A nanobody against a toxin from Alishewanella

The target is a toxin from Alishewanella: MSQTKSALYRVTPRAKEDLINIARYTEASWGRAQRNLYLKQLEQRFAWLAANPHLGKARPEIADGFYSFPQGQHIIFYLISGRCIDVIGVPHQEMDIDGYFKN
The starting nanobody, like the target, is numbered sequentially from the first residue shown: QVQLQESGGGLVQAGGSLTLSCAVSGLDIEYNDMGWFRQAPGKEREFVAAIRGLSDSTYYTDSVKGRFTISRDNAKNTVFLQMNSLKPEDTAVYYCAAAEVILGPRYYSEGYYDYWGQGTQVTVSS

In silico complex, binder last:
């Protein structure tokens, strides 16, 4: 069964907050052009993961069905939901992951 | 309360140019995906262009590529659609739209957008 182009992934509200913080930090540190490039790379990776959801690292120690994949200085956490993925968060690679998911 | 107000529509000769504006309140366009749609008489509303929050990536329907440019001014919280080389087939009511989500794959779909303006008429005469 072919996937529709329009239903491959969703970006959760928590992931949106992470992306806003990434954009602010990246622009302040390296300028708008680098911000735009990095955010485009993240978008492309989300689409790639939606098409290749099992290529990420399974993270059952966090919760059943969680996966992660590194991108740049961040880690993309996602959940596989039927034929699409939910991008749950994009914390910095140095962040305390246990604390991040406990809120 | 999110409000979108389009302006800049009007009557223009074929081959001419027009700039549409969409003033946004209640939502920060820097952090949200924005789009333009149009509806010609007797037709369904169709996607024209989108601009991503954060990354400024742009997307266009095939029939307007090379002629239309979507842009934004974050300081004025305003989105623009520059329309060049206008054709009678571009005659439509143009709508601005905003999504609370960001970077999702379905930016070309009406259902992706949560907020809509009332539209502005563009009429291209031969």
């Amino acid at each position: 069964m072919s996937q529709t182009k329009s239903a491959l992934y969703r970006v959760t509200p928590r992931a949106k907050e992470d992306l806003i913080n990434i954009a602010r930090y990246t622009e302040a540190s390296w300028g708008r052009a680098q911000r735009n490039l990095y955010l485009k790379q993240l978008e492309q990776r989300f689409a790639w993961l939606a098409a290749n959801p099992h290529l990420g690292k399974a993270r059952p120690e966090i919760a059943d069905g969680f996966y992660s994949f590194p991108q740049g200085q961040h880690i993309i956490f996602y959940l596989i939901s039927g034929r699409c993925i939910d991008v749950i968060g994009v914390p910095h690679q140095e962040m305390d992951i246990d604390g991040y998911f406990k809120n | 309360q999110v409000q979108l107000q389009e302006s800049g529509g009007g009557l223009v000769q074929a081959g001419g140019s027009l700039t549409l504006s969409c003033a946004v309140s209640g939502l920060d366009i820097e952090y949200n995906d924005m789009g333009w749609f149009r509806q010609a008489p007797g037709k369904e509303r169709e996607f024209v262009a989108a601009i991503r929050g954060l990354s400024d990536s742009t997307y266009y329907t095939d029939s307007v590529k090379g002629r239309f440019t979507i842009s934004r001014d974050n300081a004025k919280n305003t989105v623009f659609l520059q329309m060049n080389s206008l054709k009678p087939e571009d005659t439509a009511v143009y709508y601005c739209a905003a999504a609370e989500v960001i970077l999702g794959p379905r930016y070309y779909s009406e259902g992706y957008y949560d907020y809509w303006g009332q539209g502005t008429q563009v009429t291209v005469s031969s």
The structures and the binding outcomes described here are all computed rather than measured, so experiments could show something different.

In the first round, with Ser55 to Gly, Tyr59 to Gly and Arg106 to Asn, the binder is predicted to bind the target less tightly. Ser55, in CDR2, packs against the target's Leu39, while Gly55 only brushes past Arg35, Asn36 and Leu39. Tyr59, also in CDR2, hydrogen-bonds to the target's Lys40 and Glu43, and Gly59 touches nothing steadily. Arg106, in CDR3, has no steady contact to lose, and Asn106 sits loosely near Ser6 and Leu8. Glycine has no side chain with which to replace the lost contacts, which probably contributes, though the three swaps cannot be separated. The starting design remains the reference.

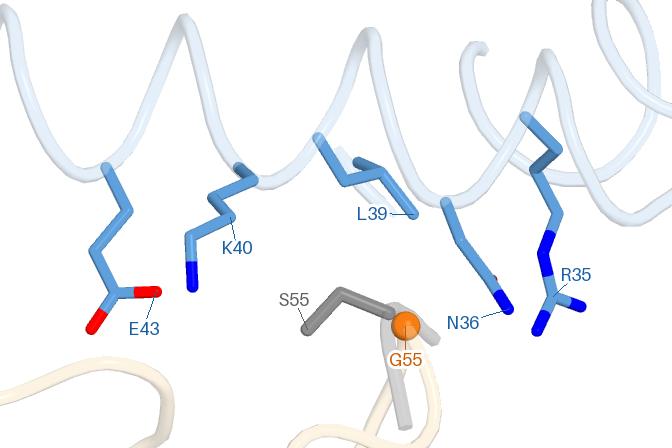
Ser55 to Gly, with the old side chain in gray, the new residue in orange and the target's Arg35, Asn36, Leu39, Lys40 and Glu43 in blue. These views use one predicted model apiece and draw its polar contacts as dashes; the text follows the consensus of the predictions, so the two can differ.

The second round swaps Asn32 to Asp, Leu54 to Thr and Ile102 to Leu. Our model estimates that this trio diminishes binding. In CDR1, Asn32 hydrogen-bonds to the target's Lys16, and Asp32 forms a salt bridge with it instead. In CDR2, Leu54 packs on Leu19, Ile20, Ala23 and Leu39; Thr54 keeps only Leu39 from that group, though it gains a hydrogen bond to Glu43. In CDR3, residue 102 moves from Lys16 to Val11. Tyr31 also loses its hydrogen bonds to Lys16 and Arg24. Threonine is smaller and more polar than leucine, so it probably suits this greasy patch less well. The reference stands.

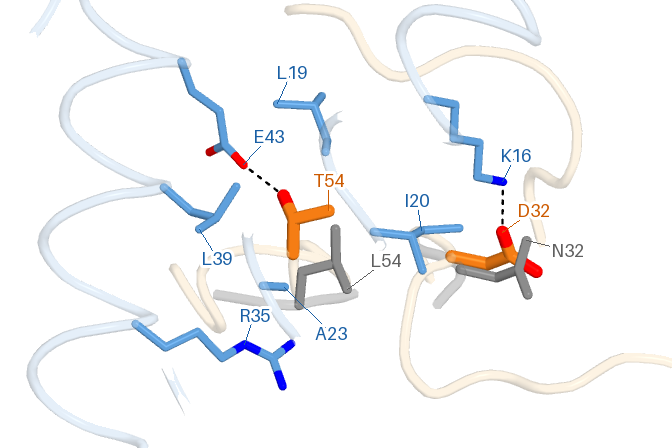
Leu54 to Thr and Asn32 to Asp, beside the target's Lys16, Leu19, Ile20, Ala23, Arg35, Leu39 and Glu43.

Next come Ser55 to Asp, Gly104 to Leu and Pro105 to Asn. Binding-wise, this variant is predicted to be badly impaired. In the reference, Ser55 packs on the target's Leu39, Pro105 in CDR3 packs on Tyr9, and neighboring Gly104 makes only slight contact with Tyr9. The model finds no dependable placement for the variant, so its contacts cannot explain the drop or show which swap matters most. None of the three is kept.

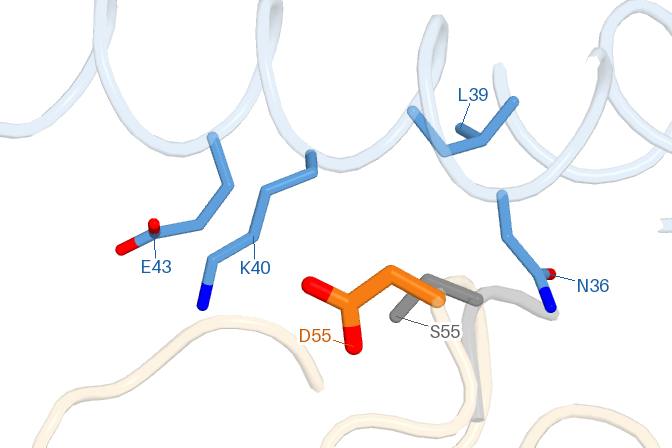
Ser55 to Asp, beside the target's Asn36, Leu39, Lys40 and Glu43.

With Tyr31 to Lys and Gly104 to Leu, the binder appears, in the model, to bind the target much less tightly. Tyr31, in CDR1, packs on the target's Ile20 and Arg24, hydrogen-bonds to Arg24, and reaches Lys16 through its backbone. The variant again has no trustworthy pose. Lysine replaces an aromatic ring with a positive charge where the target already presents Arg24, a plausible handicap, but Leu104 may share the blame. The reference does not change.

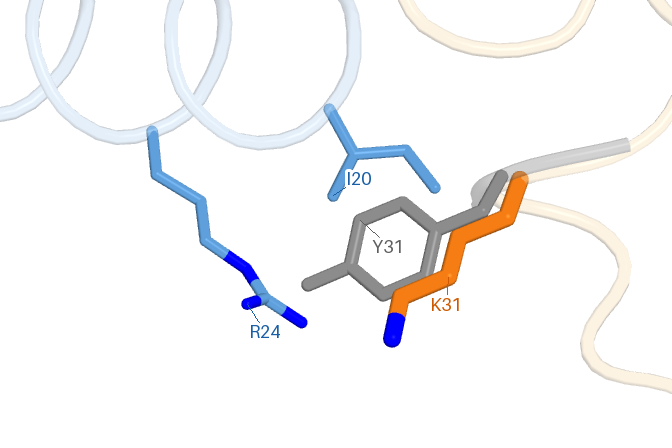
Tyr31 to Lys, beside the target's Ile20 and Arg24.

The fifth round stays within CDR3: Pro105 to Ser, Arg106 to Ile and Tyr108 to Leu. Our model estimates that these swaps leave binding about the same. Pro105 gives up its packing on the target's Tyr9, and Ser105 lies loosely near Ser6, Ala7 and Leu8. Ile106 makes slight contact with Leu8, and residue 108 has no steady contact before or after. Elsewhere, Glu30 gains a salt bridge with Arg32 while Asp56 loses one with Arg35. Gains and losses may roughly cancel. The swaps are not carried forward.

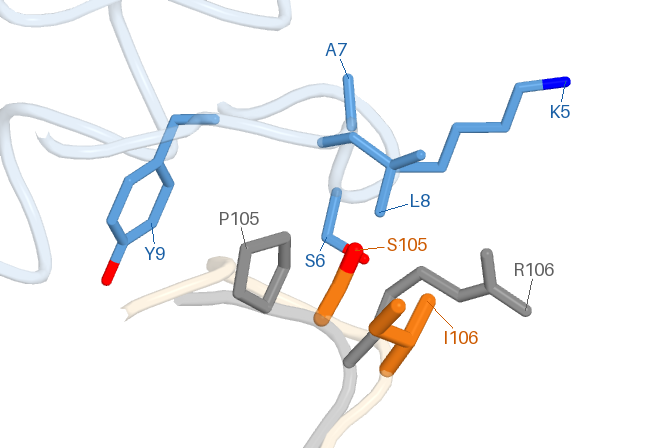
Pro105 to Ser and Arg106 to Ile, beside the target's Lys5, Ser6, Ala7, Leu8 and Tyr9.

Ser55 to Gln is now paired with Gly104 to Tyr. Binding-wise, the variant is predicted to be about unchanged. Gln55 packs on the target's Lys40 and hydrogen-bonds to Glu43, leaving Leu39. Tyr104 packs on Tyr9 and pairs with it backbone to backbone, while Leu103 loses its own backbone hydrogen bond to Tyr9. The whole pose shifts, and Tyr59 loses its hydrogen bond to Glu43. The new contacts seem to replace old ones rather than add to them. The reference holds.

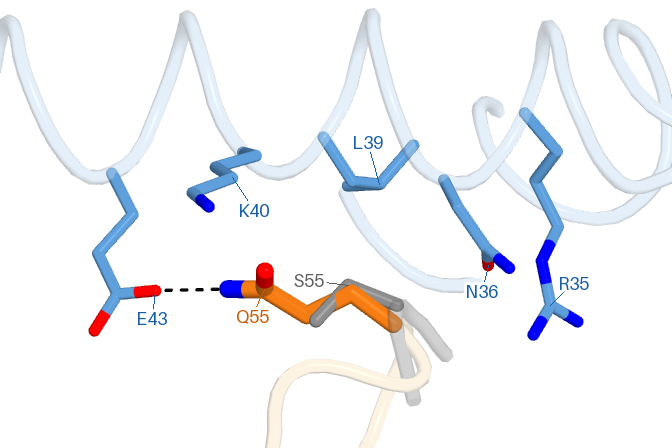
Ser55 to Gln, beside the target's Arg35, Asn36, Leu39, Lys40 and Glu43.

With Tyr31 to Leu and Asn32 to Glu, the binder is predicted to bind the target much less tightly. Leu31 has no steady contact, so the packing on the target's Ile20 and Arg24 and the hydrogen bonds to Arg24 and Lys16 all vanish. Glu32 does form a salt bridge with Lys16, but that is evidently not enough to compensate. Leucine is greasy but lacks tyrosine's ring and hydroxyl, which may be why it fails to hold this spot. Neither swap is kept.

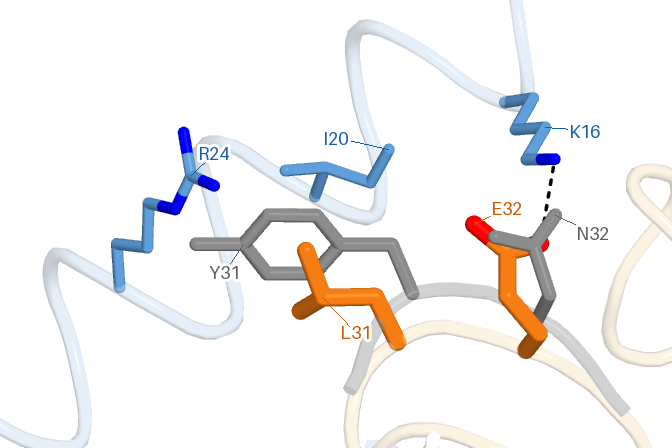
Tyr31 to Leu and Asn32 to Glu, beside the target's Lys16, Ile20 and Arg24.

The eighth round swaps Tyr31 to Pro and Gly104 to Val. Our model estimates that the pair greatly diminishes binding. Tyr31's contacts with the target's Lys16, Ile20 and Arg24 are again at stake, as is Gly104's light touch on Tyr9. No reliable pose emerges, so the contacts offer no direct explanation. Proline does lack the aromatic ring and hydroxyl that tyrosine uses here. The reference stays as it was.

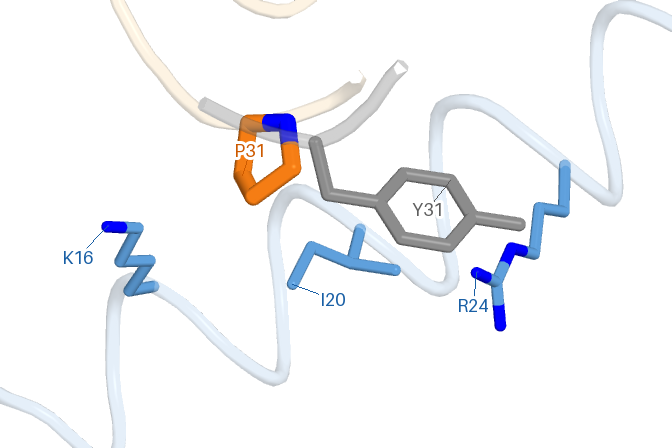
Tyr31 to Pro, beside the target's Lys16, Ile20 and Arg24.

In the next round, Asp56 becomes Tyr and Ile102 becomes Pro. Binding-wise, the double variant is predicted to be impaired. Asp56, in CDR2, forms a salt bridge with the target's Arg35 and a hydrogen bond to Asn36. Tyr56 instead packs on Arg32 and Asn36. Pro102 still packs on Lys16, as Ile102 does. Removing a negative charge from beside two arginines probably costs something, though the backbone hydrogen bond from Tyr31 to Lys16 also disappears. Both swaps are dropped.

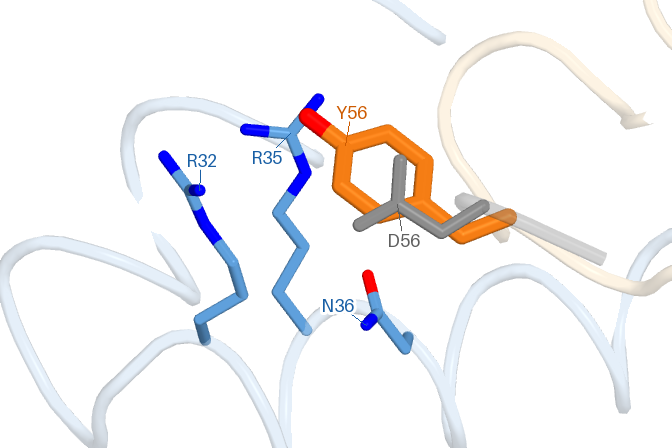
Asp56 to Tyr, beside the target's Arg32, Arg35 and Asn36.

With Arg52 to Lys and Tyr59 to His, both in CDR2, the binder appears, by prediction, to bind the target less tightly. Lys52 keeps the salt bridge that Arg52 makes with the target's Glu43, as expected from a side chain of the same charge. His59, however, has no steady contact, whereas Tyr59 hydrogen-bonds to Lys40 and Glu43. That loss is the clearest candidate for the decline, though the pair is not separated. The reference remains in place.

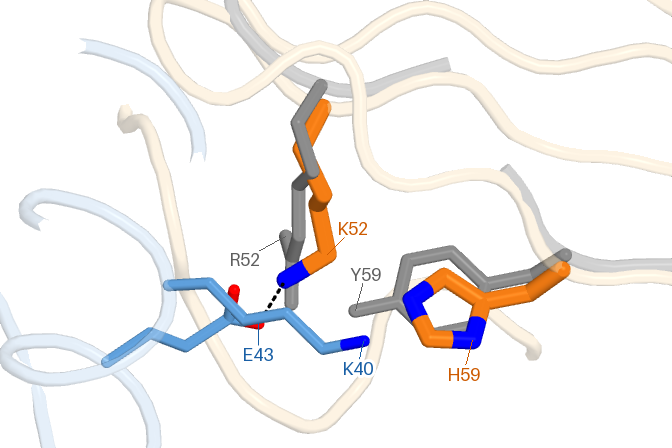
Arg52 to Lys and Tyr59 to His, beside the target's Lys40 and Glu43.

The eleventh round combines Tyr31 to Val with Pro105 to Ile. Our model estimates that binding is greatly diminished. Val31 still packs on the target's Ile20 but loses Arg24 and both hydrogen bonds. Ile105 packs on Leu8 as well as Tyr9, so its contacts look slightly fuller than proline's. The likelier weakness is therefore at 31, where valine is too small to replace the tyrosine. Neither swap goes forward.

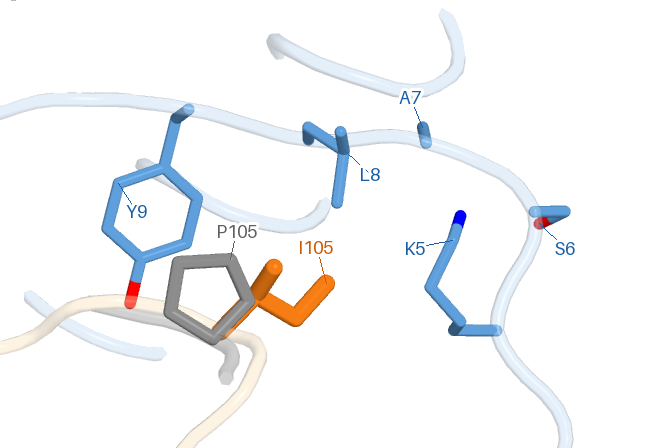
Pro105 to Ile, beside the target's Lys5, Ser6, Ala7, Leu8 and Tyr9.

Tyr31 to Lys returns, now with Leu54 to Tyr. Binding-wise, this variant is predicted to be severely impaired. Leu54 packs among the target's Leu19, Ile20, Ala23 and Leu39, with a backbone hydrogen bond to Arg35, and Tyr31 sits close by on Ile20 and Arg24. The model cannot place the variant with confidence. Tyrosine is bulkier and more polar than leucine, which may fit this patch poorly, but Lys31 is an equally plausible culprit. The reference is unchanged.

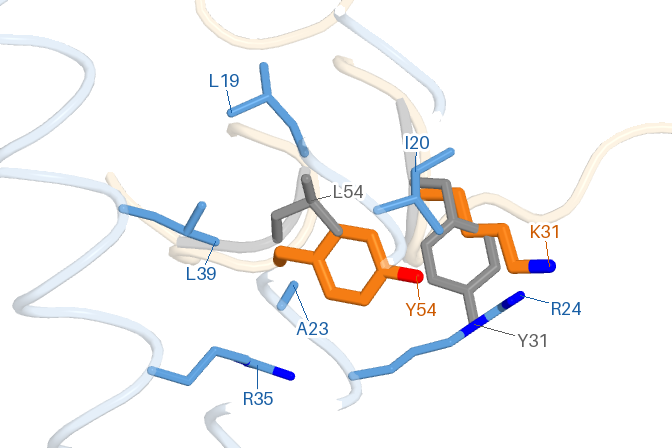
Leu54 to Tyr and Tyr31 to Lys, beside the target's Leu19, Ile20, Ala23, Arg24, Arg35 and Leu39.

With Tyr31 to Phe and Glu100 to Val, the binder is predicted to bind the target more tightly. Phe31 keeps its packing on the target's Ile20 and Arg24 but gives up the hydrogen bonds to Arg24 and Lys16. Residue 100, in CDR3, uses its backbone to hydrogen-bond to Lys16, and this survives the change of side chain. Asp56 switches its salt bridge from Arg35 to Arg32, and Arg52 loses its own with Glu43. Keeping an aromatic ring at 31 probably helps this variant hold together, but the contacts do not explain the gain. Phe31 and Val100 enter the reference.

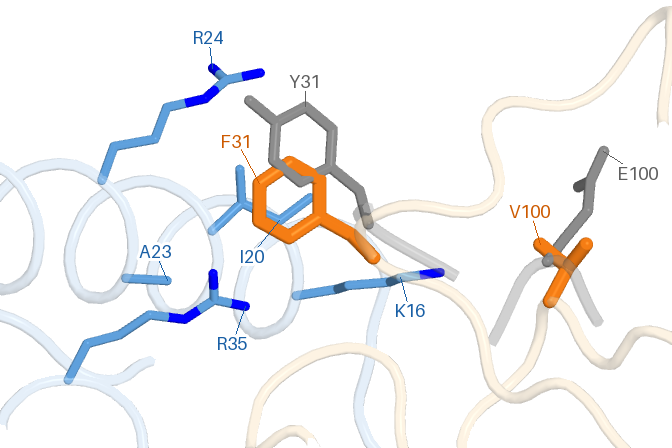
Tyr31 to Phe and Glu100 to Val, beside the target's Lys16, Ile20, Ala23, Arg24 and Arg35.

From this new reference, Phe31 goes back to Tyr, Arg52 becomes Leu and Ser55 becomes Thr. Our model estimates that the trio boosts binding. Tyr31 keeps the packing on the target's Ile20 and Arg24 and recovers the hydrogen bond to Arg24. Residue 52 makes only slight contact before and after. Thr55 stays packed on Leu39 and Lys40, though without serine's hydrogen bond to Glu43. Glu30 also gains a salt bridge with Arg32. The restored hydroxyl at 31 may help, but the swaps arrive together. All three join the reference, alongside Val100.

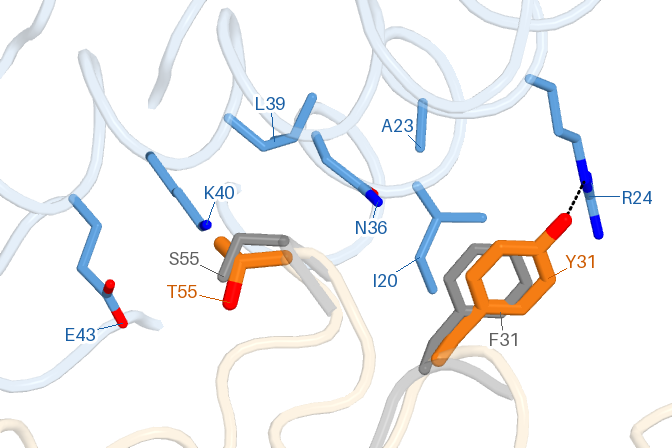
Phe31 to Tyr and Ser55 to Thr, beside the target's Ile20, Ala23, Arg24, Asn36, Leu39, Lys40 and Glu43.

The following round tries Asn32 to His, Thr55 to Gln and Arg106 to Glu. Binding-wise, the variant is predicted to be badly impaired. In the reference, Asn32 hydrogen-bonds to the target's Lys16, Thr55 packs on Leu39 and Lys40, and Arg106 packs on Lys5, Ser6 and Ala7 while hydrogen-bonding to the backbone of Ser6. No dependable pose is found for the variant, so the cause stays open among the three. The reference is retained.

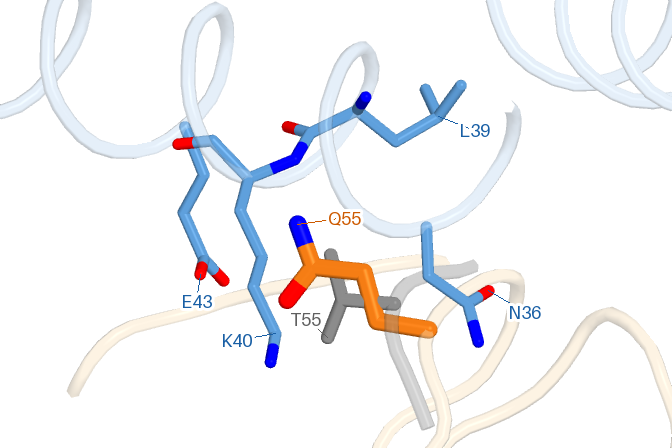
Thr55 to Gln, with the variant laid onto the earlier design's pose, beside the target's Asn36, Leu39, Lys40 and Glu43.

With Leu103 to Arg and Arg106 to Leu, both in CDR3, the binder appears, in the model, to bind the target more tightly. Arg103 packs on the target's Arg10, just as Leu103 does. Leu106 packs on Ala7, giving up Lys5, Ser6 and the hydrogen bond. A greasy side chain against Ala7, with no positive charge near Lys5, may suit this edge better. The benefit of an arginine against Arg10 is not explained by the contacts. Both swaps are carried forward.

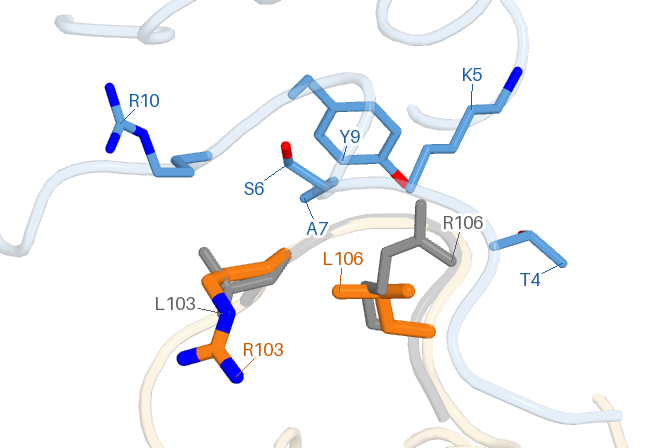
Arg106 to Leu and Leu103 to Arg, beside the target's Thr4, Lys5, Ser6, Ala7, Tyr9 and Arg10.

Asp56 to Glu, Val101 to Glu and Pro105 to Gly follow. Our model estimates that they leave binding about the same. Glu56 preserves the salt bridge with the target's Arg32 and the contacts with Asn36, as its matching charge would suggest. Residue 101 touches Val11 only lightly either way. Gly105 loses proline's packing on Leu8, while Glu30 gains a salt bridge with Arg35. The reference is not replaced.

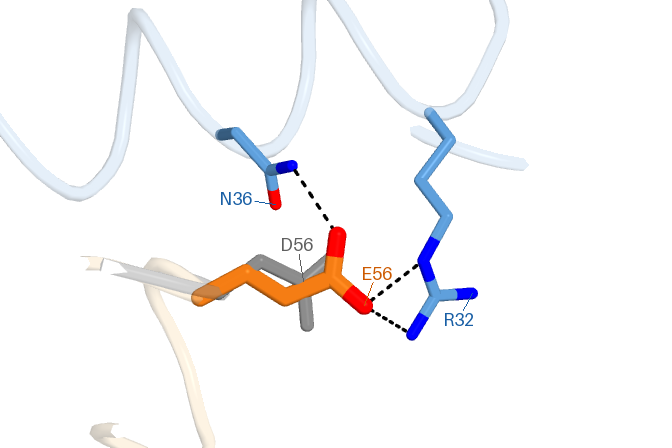
Asp56 to Glu, beside the target's Arg32 and Asn36.

Arg103 to Asn is tried with Gly104 to Met. Binding-wise, the variant is predicted to be severely impaired. Asn103 packs on the target's Ala7 and Arg10, so contact there is not lost. Gly104 pairs backbone to backbone with Leu8 and Tyr9; Met104 keeps Tyr9, adds packing on it, and loses Leu8. The bulk of methionine may disturb this pairing, though Asn103 could also contribute. Neither swap is kept.

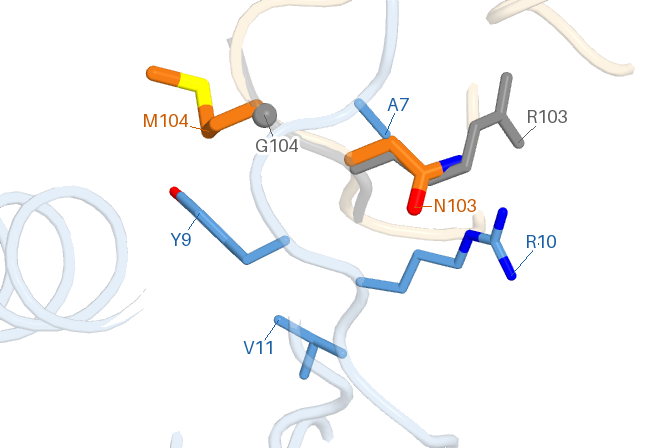
Gly104 to Met and Arg103 to Asn, beside the target's Ala7, Tyr9, Arg10 and Val11.

The best design overall is thus the one from the sixteenth round, predicted to bind far better than the starting nanobody. It differs from the start by Arg52 to Leu, Ser55 to Thr, Glu100 to Val, Leu103 to Arg and Arg106 to Leu: QVQLQESGGGLVQAGGSLTLSCAVSGLDIEYNDMGWFRQAPGKEREFVAAILGLTDSTYYTDSVKGRFTISRDNAKNTVFLQMNSLKPEDTAVYYCAAAVVIRGPLYYSEGYYDYWGQGTQVTVSS

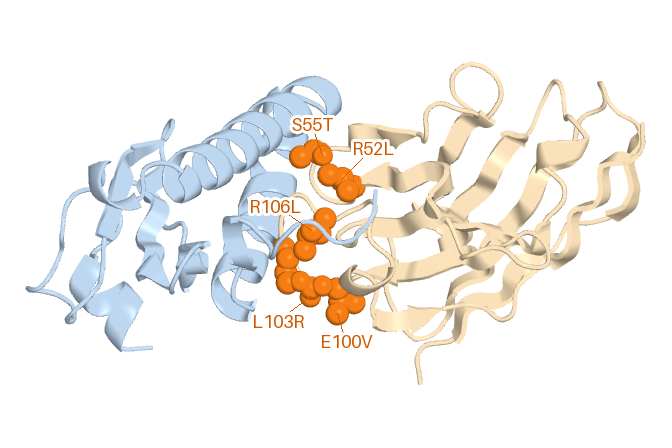
The whole final complex, with the target in pale blue, the binder in pale orange and the side chains that differ from the start shown as orange spheres.

What the predictions favor is a binder that meets a mixed surface, greasy in places and rich in positive charge. At 31 they favor an aromatic side chain over the target's Ile20 and Arg24. Tyrosine serves best so far and phenylalanine is workable, while every variant with lysine, leucine, proline or valine there fares far worse, always with a partner swap. At 54, leucine suits the patch formed by Leu19, Ile20 and Leu39; threonine and tyrosine both appear in weaker variants.

Position 56 calls for a negative charge facing Arg32 and Arg35. Aspartate and glutamate look interchangeable, and tyrosine appears in a weaker pair. Glu30 adds a similar salt bridge, though no swap tests it. Asn32 is best left alone: acidic replacements gain a salt bridge with Lys16, yet their variants still lose ground, as does the one with histidine. At 55, threonine belongs to the best design, glycine and aspartate appear in weaker ones, and glutamine gives mixed results.

In CDR3, much of the hold comes from the backbone, at 100 on Lys16, at 102 on Val11 and at 104 on Leu8 and Tyr9. Glycine is the safest choice at 104, since leucine, valine and methionine all accompany large losses, and only tyrosine passes without harm. Position 105 tolerates serine or glycine in some combinations, and 106 favors leucine against Ala7. The main things to avoid are losing the aromatic ring at 31, losing the negative charge at 56 and adding bulk at 104. Because the swaps came in groups, each of these lessons is a strong hint rather than a proven rule.